Student: What is the target, and where on it does the binder sit?

Tutor: It is a TIR domain-containing protein from Actinomycetes, and the sequence may be just one domain of it. TIR domains are best known as signalling modules. The site mixes charged helix residues (Arg12, Arg43, Glu44), strand residues (Ile49, Gln50, Trp53) and loops around Asp46 to Pro48 and Thr61 to Ala69. Every structure and outcome we discuss is computed; nobody has measured this binding.

Student: Here are the sequences. The binder is an antibody Fv, with residues counted straight along each chain and marked H: or L:, while target residues carry no prefix.

Target: EPYNSGWKDKVRTRIRRSDGVIVLVSKNSLTSDGQQWEVQCAREEDKPIQGIWAYRDDRTTLPGVSTVAWNDANIAGFIDSL

Starting design: VH: QVQLQESGPGLVKPSETLSLTCTVSGGSIKYINGVFGWIRQPPGKGLEWIGSIYPNGNTYYNPSLKSRVTISVDTSKNQFSLKMNSMTAADTAVYYCARPWGGAPTDEEYWLNVDFAYWGQGTLVTVSS VL: QSALTQPPSVSGAPGQRVAISCTGSSANIGDDNYVHWYQQLPRTAPKLLIYGNNIRPSGVPDRFSGSQSGTSASLVITGLQPEDEADYFCQSGDTSLKAIVFGTGTKVTVL

Student: What holds the starting design in place?

Tutor: In the model, heavy-chain loop CDR-H3 does most of the work. H:Arg99 forms a salt bridge with Asp46, H:Asp115 forms one with Arg43, and H:Trp101 lies against Arg43 and Glu44. On the light chain, L:Tyr34 and L:Ile55 cover Pro63, and L:Ser58 hydrogen-bonds Glu44 and Gln40.

Student: The first design has two CDR-H3 edits: isoleucine in place of H:Ala104, which has only slight contact with Arg43 and Gly64, and glutamate in place of H:Thr106, which has no steady contact. How does it do?

Tutor: It is predicted to bind more tightly, so both edits are carried forward. H:Ile104 now packs against Gly64, probably because it is larger and greasier than alanine. H:Glu106 still finds no steady partner. Elsewhere, the backbones of H:Gly103 and Ile49 pair, and the L:Tyr34 side chain bonds to the backbone of Thr61. The edits came together, so neither can claim the gain.

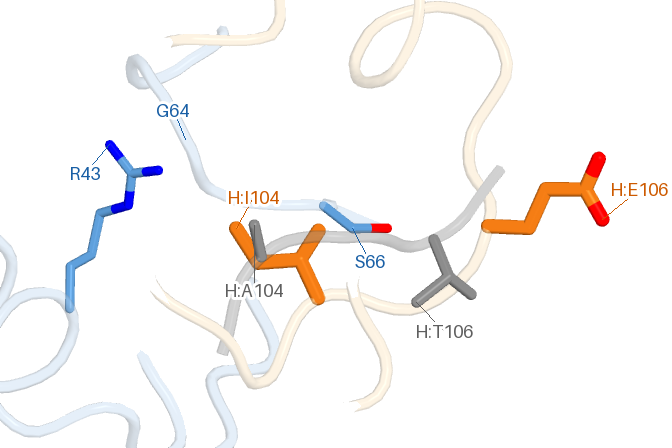
Isoleucine in place of H:Ala104 and glutamate in place of H:Thr106, near Arg43, Gly64 and Ser66, with old side chains gray, new ones orange and the target blue. Each close-up shows one of several predicted models, with close polar atoms joined by dashes; a bond that most other predictions lack is treated as absent in the text.

Student: Next, glycine in place of H:Pro105, which grazes Ile49, Gln50 and Ser66, and arginine in place of H:Asn113, which touches nothing steadily. Both are in CDR-H3.

Tutor: This design is predicted to bind more weakly than the incumbent, which stays. Yet H:Arg113 gains packing on Thr61, and H:Gly105 keeps light contact, now with Gln50, Ser66 and Val68. The contacts don't explain the drop.

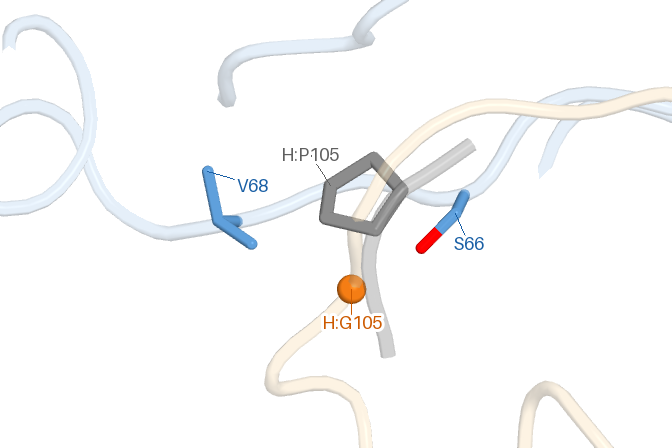
Glycine in place of H:Pro105, near Ser66 and Val68, with the old binder laid onto the new pose.

Student: Now four CDR-H3 edits: leucine in place of H:Trp101, asparagine in place of H:Gly102, glutamine in place of H:Asp107 and tyrosine in place of H:Asp115.

Tutor: It is predicted to bind far more weakly, and the incumbent stands. The model can't place this interface reliably, so only the old contacts can guide us. H:Trp101 packed on Arg43 and Glu44, the H:Gly102 backbone bonded to Asp46, H:Asp107 bonded to Ser66, and H:Asp115 paired with Arg43. Removing the negative charge facing Arg43 may be part of the cost, but four edits together can't be untangled.

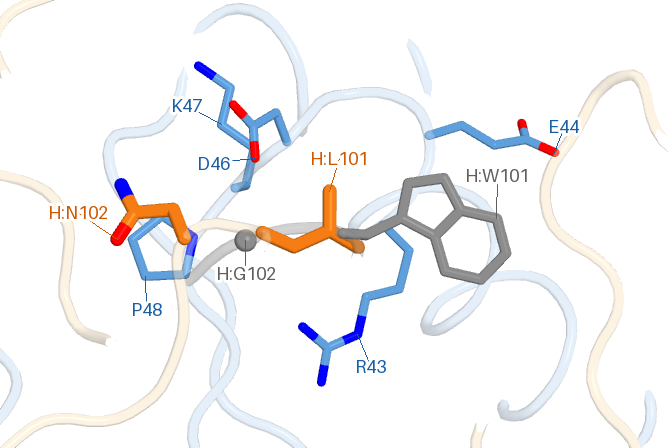
Leucine in place of H:Trp101 and asparagine in place of H:Gly102, near Arg43, Glu44, Asp46, Lys47 and Pro48.

Student: What about asparagine in place of H:Gly102 again, this time with isoleucine in place of its neighbour H:Gly103?

Tutor: Predicted binding is again far weaker, so neither edit is kept. In the incumbent, these glycines use their backbones to bond Asp46 and Ile49. The new design has no trustworthy pose to compare. One inference is that this tight stretch has little room for side chains.

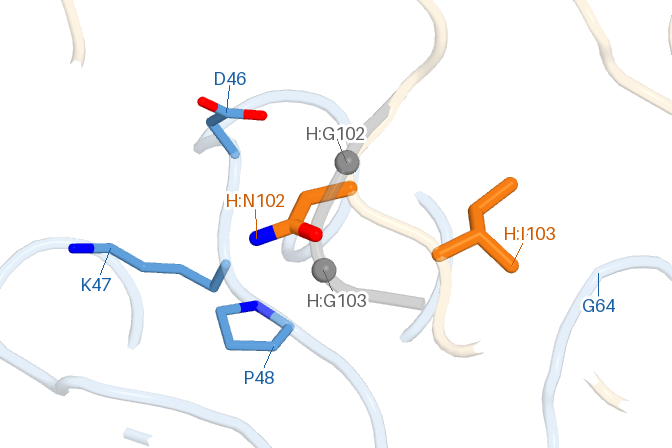
Asparagine in place of H:Gly102 and isoleucine in place of H:Gly103, near Asp46, Lys47, Pro48 and Gly64.

Student: The next design puts phenylalanine in place of H:Pro105 and, in CDR-L2, glycine in place of L:Ser58.

Tutor: It is predicted to bind far more weakly, and the incumbent remains. L:Ser58 bonds Glu44 through both backbone and side chain, and glycine has no side chain to offer. H:Pro105 made only light contact, so a bulky ring there may also be unwelcome. The new interface isn't resolved with confidence, so the blame can't be divided.

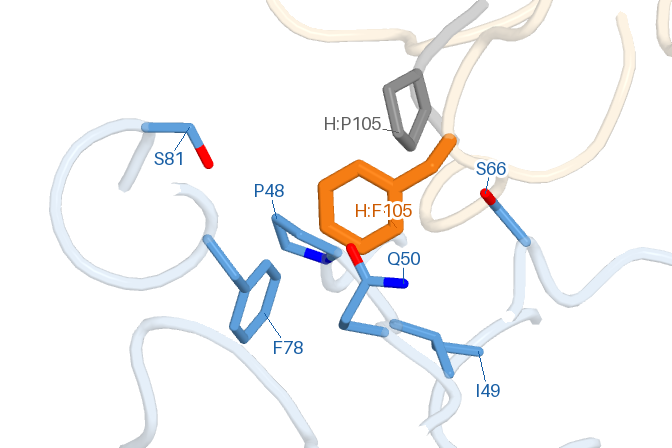
Phenylalanine in place of H:Pro105, near Pro48, Ile49, Gln50, Ser66, Phe78 and Ser81.

Student: Then glycine in place of H:Asp115, the partner of Arg43, and asparagine in place of L:Ser58, the partner of Glu44.

Tutor: That is also predicted to bind far more weakly, and nothing is carried forward. Glycine can't supply the charge that H:Asp115 offers Arg43, a likely loss. Asparagine is still polar but larger than serine. With no dependable pose, its share is unknown.

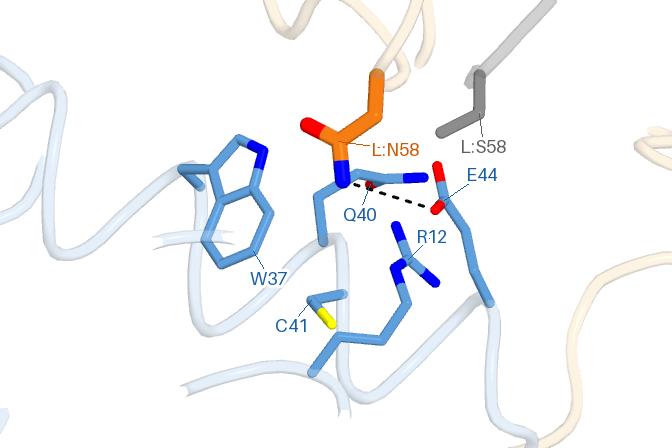
Asparagine in place of L:Ser58, near Arg12, Trp37, Gln40, Cys41 and Glu44.

Student: Now glycine in place of H:Pro105 and arginine in place of H:Asn113 return together, joined by alanine in place of H:Pro100, which grazes Arg43, and asparagine in place of H:Ala117, which has no steady contact.

Tutor: This one is predicted to bind more tightly, and all four edits are carried forward. The binder shifts on the target. H:Arg113 packs on Thr61, H:Gly105 lies lightly by Ser66, Thr67 and Val68, and H:Asn117 grazes Arg43. H:Asp107 reaches Trp53 and L:Tyr51 reaches Arg43, while the backbone bonds of H:Gly102 and H:Gly103 to Asp46 and Ile49 disappear. The glycine and arginine pair fell short without the other two edits, so the benefit seems to depend on the combination.

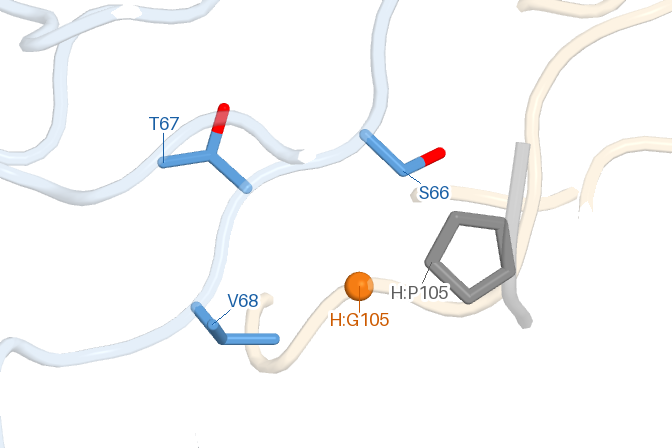
Glycine in place of H:Pro105, near Ser66, Thr67 and Val68, with the old binder laid onto the new pose.

Student: Against that new incumbent, try glutamate in place of H:Gly102, now only grazing Ser66, and threonine in place of L:Tyr34 in CDR-L1.

Tutor: It is predicted to bind far more weakly, so the incumbent holds. L:Tyr34 bonds to Thr61 and to the backbone of Leu62, and its ring covers Leu62 and Pro63. Threonine is polar but has no ring to cover them, which may matter. The pose is uncertain, and H:Gly102 changed as well.

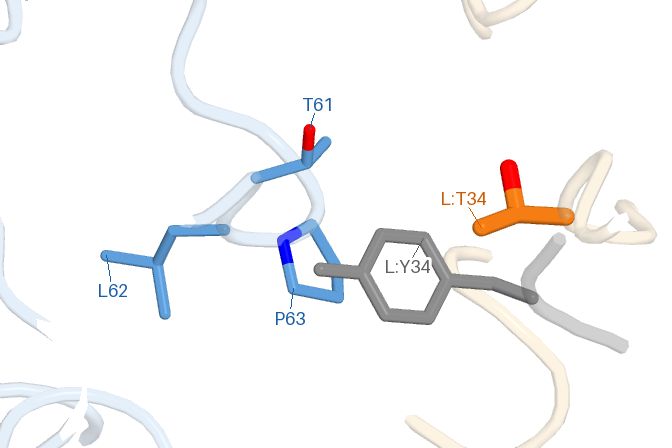
Threonine in place of L:Tyr34, near Thr61, Leu62 and Pro63.

Student: Next come tryptophan in place of H:Tyr110, a CDR-H3 residue brushing Ser66, and leucine in place of L:Ile100, a CDR-L3 residue with no steady target contact.

Tutor: The design is predicted to bind more tightly, and both edits stay. Neither position changes its own contacts: H:Trp110 still only brushes Ser66, and L:Leu100 has no steady partner. The visible gain is elsewhere, where the H:Trp101 side chain bonds to the backbone of Gly64. Why these edits help is unclear.

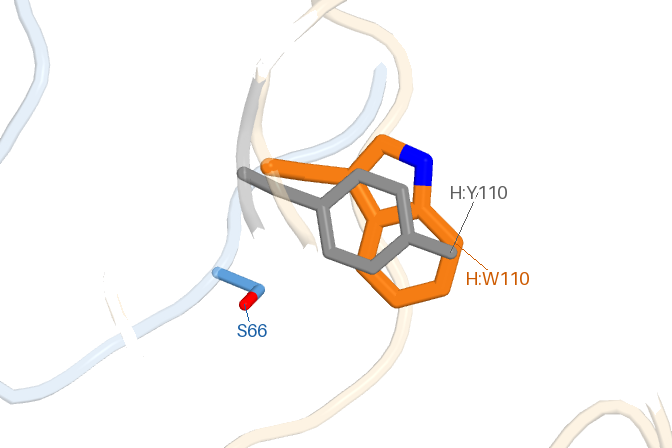
Tryptophan in place of H:Tyr110, near Ser66.

Student: Moving to CDR-H1, what do leucine in place of H:Tyr31 and tryptophan in place of H:Phe36 do? H:Tyr31 bonds to the backbone of Asp46 and Lys47 and packs there and on Pro48; H:Phe36 has no steady contact.

Tutor: Predicted binding is about the same, so the incumbent is kept. H:Leu31 only skims Pro48, as leucine can't form the tyrosine's hydrogen bonds. New packing by H:Ile32 on Phe78, H:Asn33 on Ile49 and H:Trp101 on Asp46 may compensate.

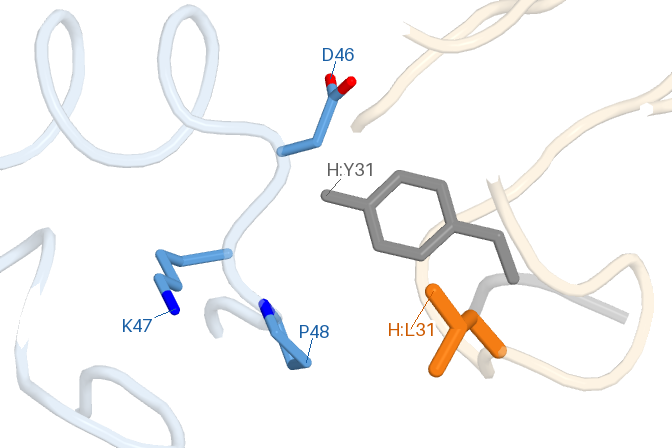
Leucine in place of H:Tyr31, near Asp46, Lys47 and Pro48.

Student: Here are four edits: threonine in place of H:Ile32, which packs on Pro48; lysine in place of H:Gly105; leucine in place of H:Glu106; and phenylalanine in place of L:Tyr51, a framework residue on Arg43.

Tutor: It is predicted to bind far more weakly, and the incumbent stays. By now H:Glu106 is well engaged: it bonds to Asn74 and the backbone of Ala69, pairs backbone to backbone with Thr67, and packs on Trp53 and Val68. Leucine keeps only packing, on Val68 and Asn74, and its lack of polarity is a plausible cost. H:Thr32 loses steady contact, but L:Phe51 still covers Arg43. The pose also shifts, so no single edit is to blame.

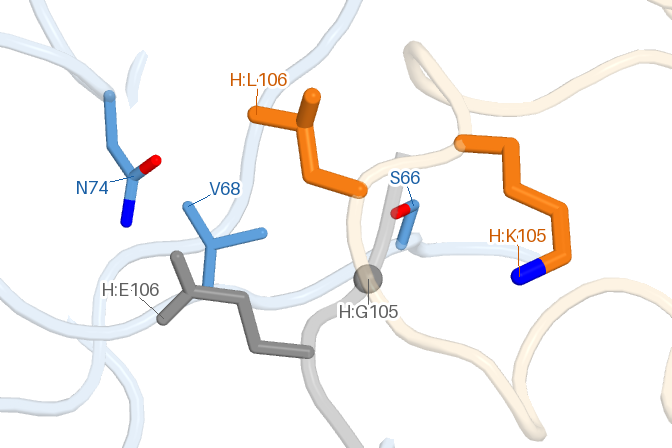
Leucine in place of H:Glu106 and lysine in place of H:Gly105, near Ser66, Val68 and Asn74, with the old binder laid onto the new pose.

Student: And tyrosine in place of H:Asn33, whose side chain bonds to the backbone of Ile49, with arginine in place of H:Gly102?

Tutor: That is predicted to bind far more weakly, and neither edit is kept. H:Tyr33 packs on Pro48 but loses the bond to Ile49, and H:Arg102 merely grazes Ile49 and Ser66. H:Tyr31 also loses its hold on Asp46 and Lys47. Extra bulk may be disturbing this region, though the edits aren't separated.

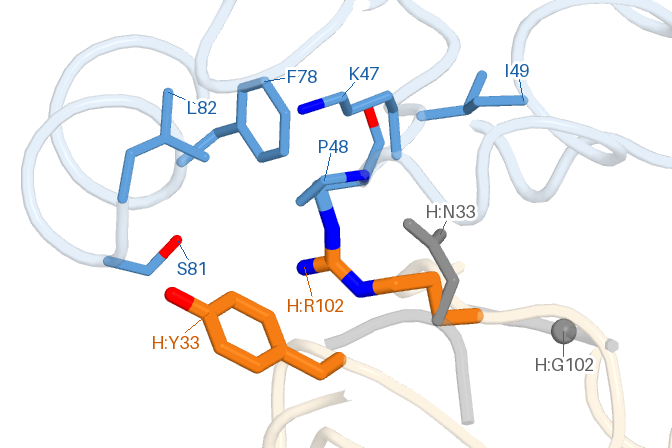
Tyrosine in place of H:Asn33 and arginine in place of H:Gly102, near Lys47, Pro48, Ile49, Phe78, Ser81 and Leu82.

Student: Now asparagine in place of H:Arg113, which undoes an earlier edit, and arginine in place of L:Ser58.

Tutor: It is predicted to bind more weakly, so the incumbent stays. L:Arg58 does form a salt bridge with Glu44, but it also sits close to Arg12, and that like charge may offset the gain. H:Asn113 loses the packing on Thr61, and L:Tyr34 loses its bond to Leu62.

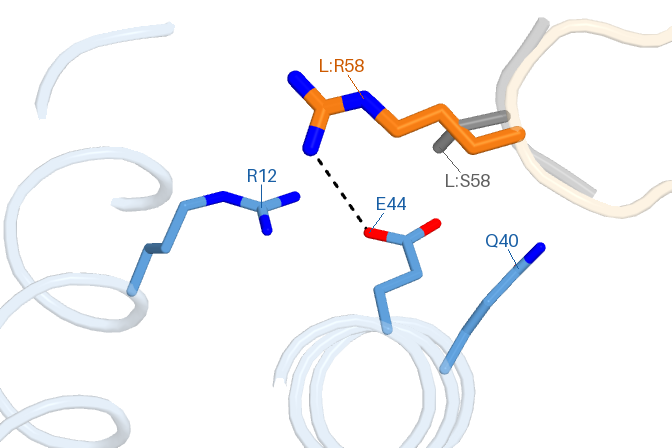
Arginine in place of L:Ser58, near Arg12, Gln40 and Glu44.

Student: Next, lysine in place of H:Tyr31, valine in place of H:Trp101, lysine in place of H:Ile104 and threonine in place of L:Ile55, which packs on Pro63.

Tutor: This design is predicted to bind more weakly, and nothing is carried forward. H:Trp101 had covered Arg43, Ile49 and Gly64; the smaller H:Val101 keeps only Arg43, a likely part of the loss. H:Lys31 has no steady contact, and L:Thr55 leaves Pro63 to graze Gln40. H:Lys104 keeps its backbone bond to Gln50, so that position looks less disturbed.

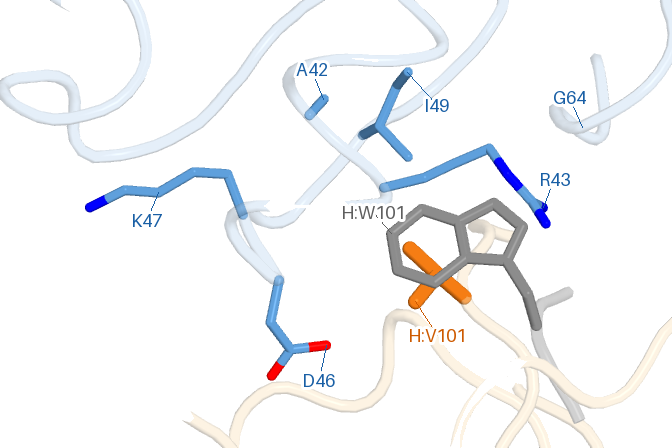
Valine in place of H:Trp101, near Ala42, Arg43, Asp46, Lys47, Ile49 and Gly64.

Student: What of threonine in place of H:Tyr31, lysine in place of H:Glu106, tryptophan in place of L:Arg56, whose backbone bonds Gln40, and serine in place of L:Pro57, which grazes Gln40 and Glu44?

Tutor: It is predicted to bind far more weakly, leaving the incumbent in place. H:Lys106 only skims Val68, Ala73 and Asn74, so reversing the charge appears to suit this spot poorly. H:Thr31 barely reaches Pro48 and Ser81, L:Trp56 loses the bond to Gln40, and L:Ser57 has no steady contact. Their separate costs are unknown.

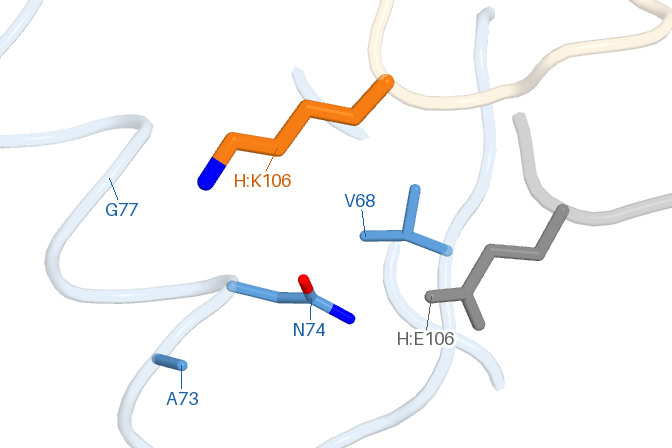
Lysine in place of H:Glu106, near Val68, Ala73, Asn74 and Gly77, with the old binder laid onto the new pose.

Student: Then glycine in place of H:Ile32 and asparagine in place of H:Asp107, which packs on Trp53.

Tutor: Predicted binding is far weaker, and the incumbent survives. H:Gly32 has almost nothing to lay on Pro48, a likely cost of lost size. H:Asn107 no longer holds Trp53, and H:Tyr31 lets go of Asp46 and Lys47. Either edit could be responsible.

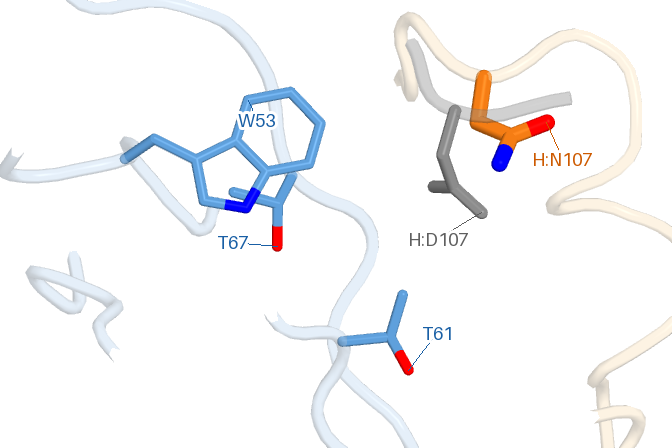
Asparagine in place of H:Asp107, near Trp53, Thr61 and Thr67.

Student: And asparagine in place of H:Arg113 once more, with valine in place of L:Tyr34?

Tutor: It is predicted to bind far more weakly, so the incumbent is unchanged. H:Asn113 again loses Thr61. L:Val34 has no steady contact where tyrosine held Thr61, Leu62 and Pro63, perhaps because it lacks both the ring and the hydroxyl.

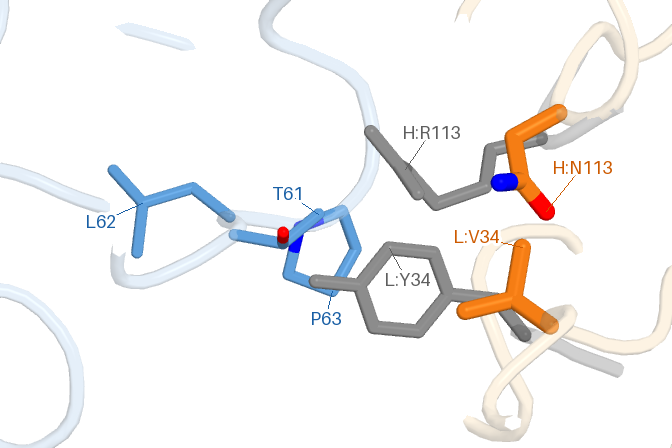
Valine in place of L:Tyr34 and asparagine in place of H:Arg113, near Thr61, Leu62 and Pro63.

Student: So which design ends up best?

Tutor: The one with tryptophan at H:110 and leucine at L:100, built on the earlier accepted edits. It is predicted to bind far more tightly than the start, with moderate confidence in its interface.

Final design: VH: QVQLQESGPGLVKPSETLSLTCTVSGGSIKYINGVFGWIRQPPGKGLEWIGSIYPNGNTYYNPSLKSRVTISVDTSKNQFSLKMNSMTAADTAVYYCARAWGGIGEDEEWWLRVDFNYWGQGTLVTVSS VL: QSALTQPPSVSGAPGQRVAISCTGSSANIGDDNYVHWYQQLPRTAPKLLIYGNNIRPSGVPDRFSGSQSGTSASLVITGLQPEDEADYFCQSGDTSLKALVFGTGTKVTVL

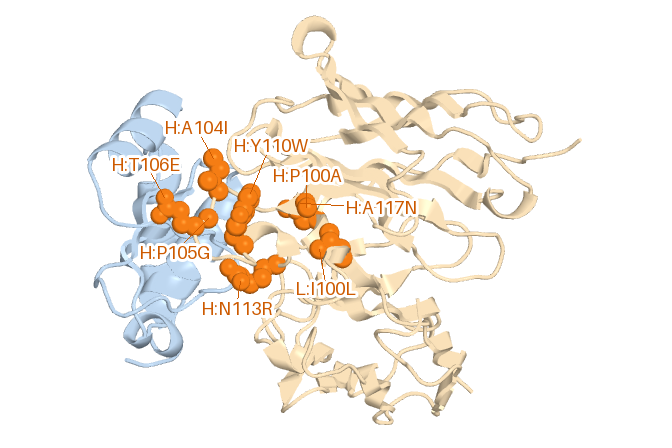
The whole final complex, with the target pale blue, the binder pale orange and the side chains that differ from the start as orange spheres.

Student: What does this target want from a binder?

Tutor: The predictions favor a CDR-H3 that matches charge with charge. Keep an acid at H:115 for Arg43, and keep H:Arg99, never varied here, for Asp46. Glutamate at H:106 suits the Thr67 to Asn74 stretch; leucine and lysine both came in losing sets. A broad aromatic at H:101 is favored over leucine or valine, and H:102 is best left as glycine, since asparagine, glutamate and arginine all appear in much weaker designs. At H:105, glycine works in the right company, while phenylalanine and lysine sit in losing sets.

Student: And the other loops?

Tutor: On the light chain, favor tyrosine at L:34 for Thr61 to Pro63, and small, polar serine at L:58 beside Glu44, avoiding added positive charge near Arg12. In CDR-H1, a greasy side chain at H:32 suits Pro48. H:Tyr31 makes good contacts, yet leucine there, with its companion edit, costs nothing overall, so it isn't strictly required. Most of these edits were tested in groups, so treat each position as a strong hint, not a proven rule.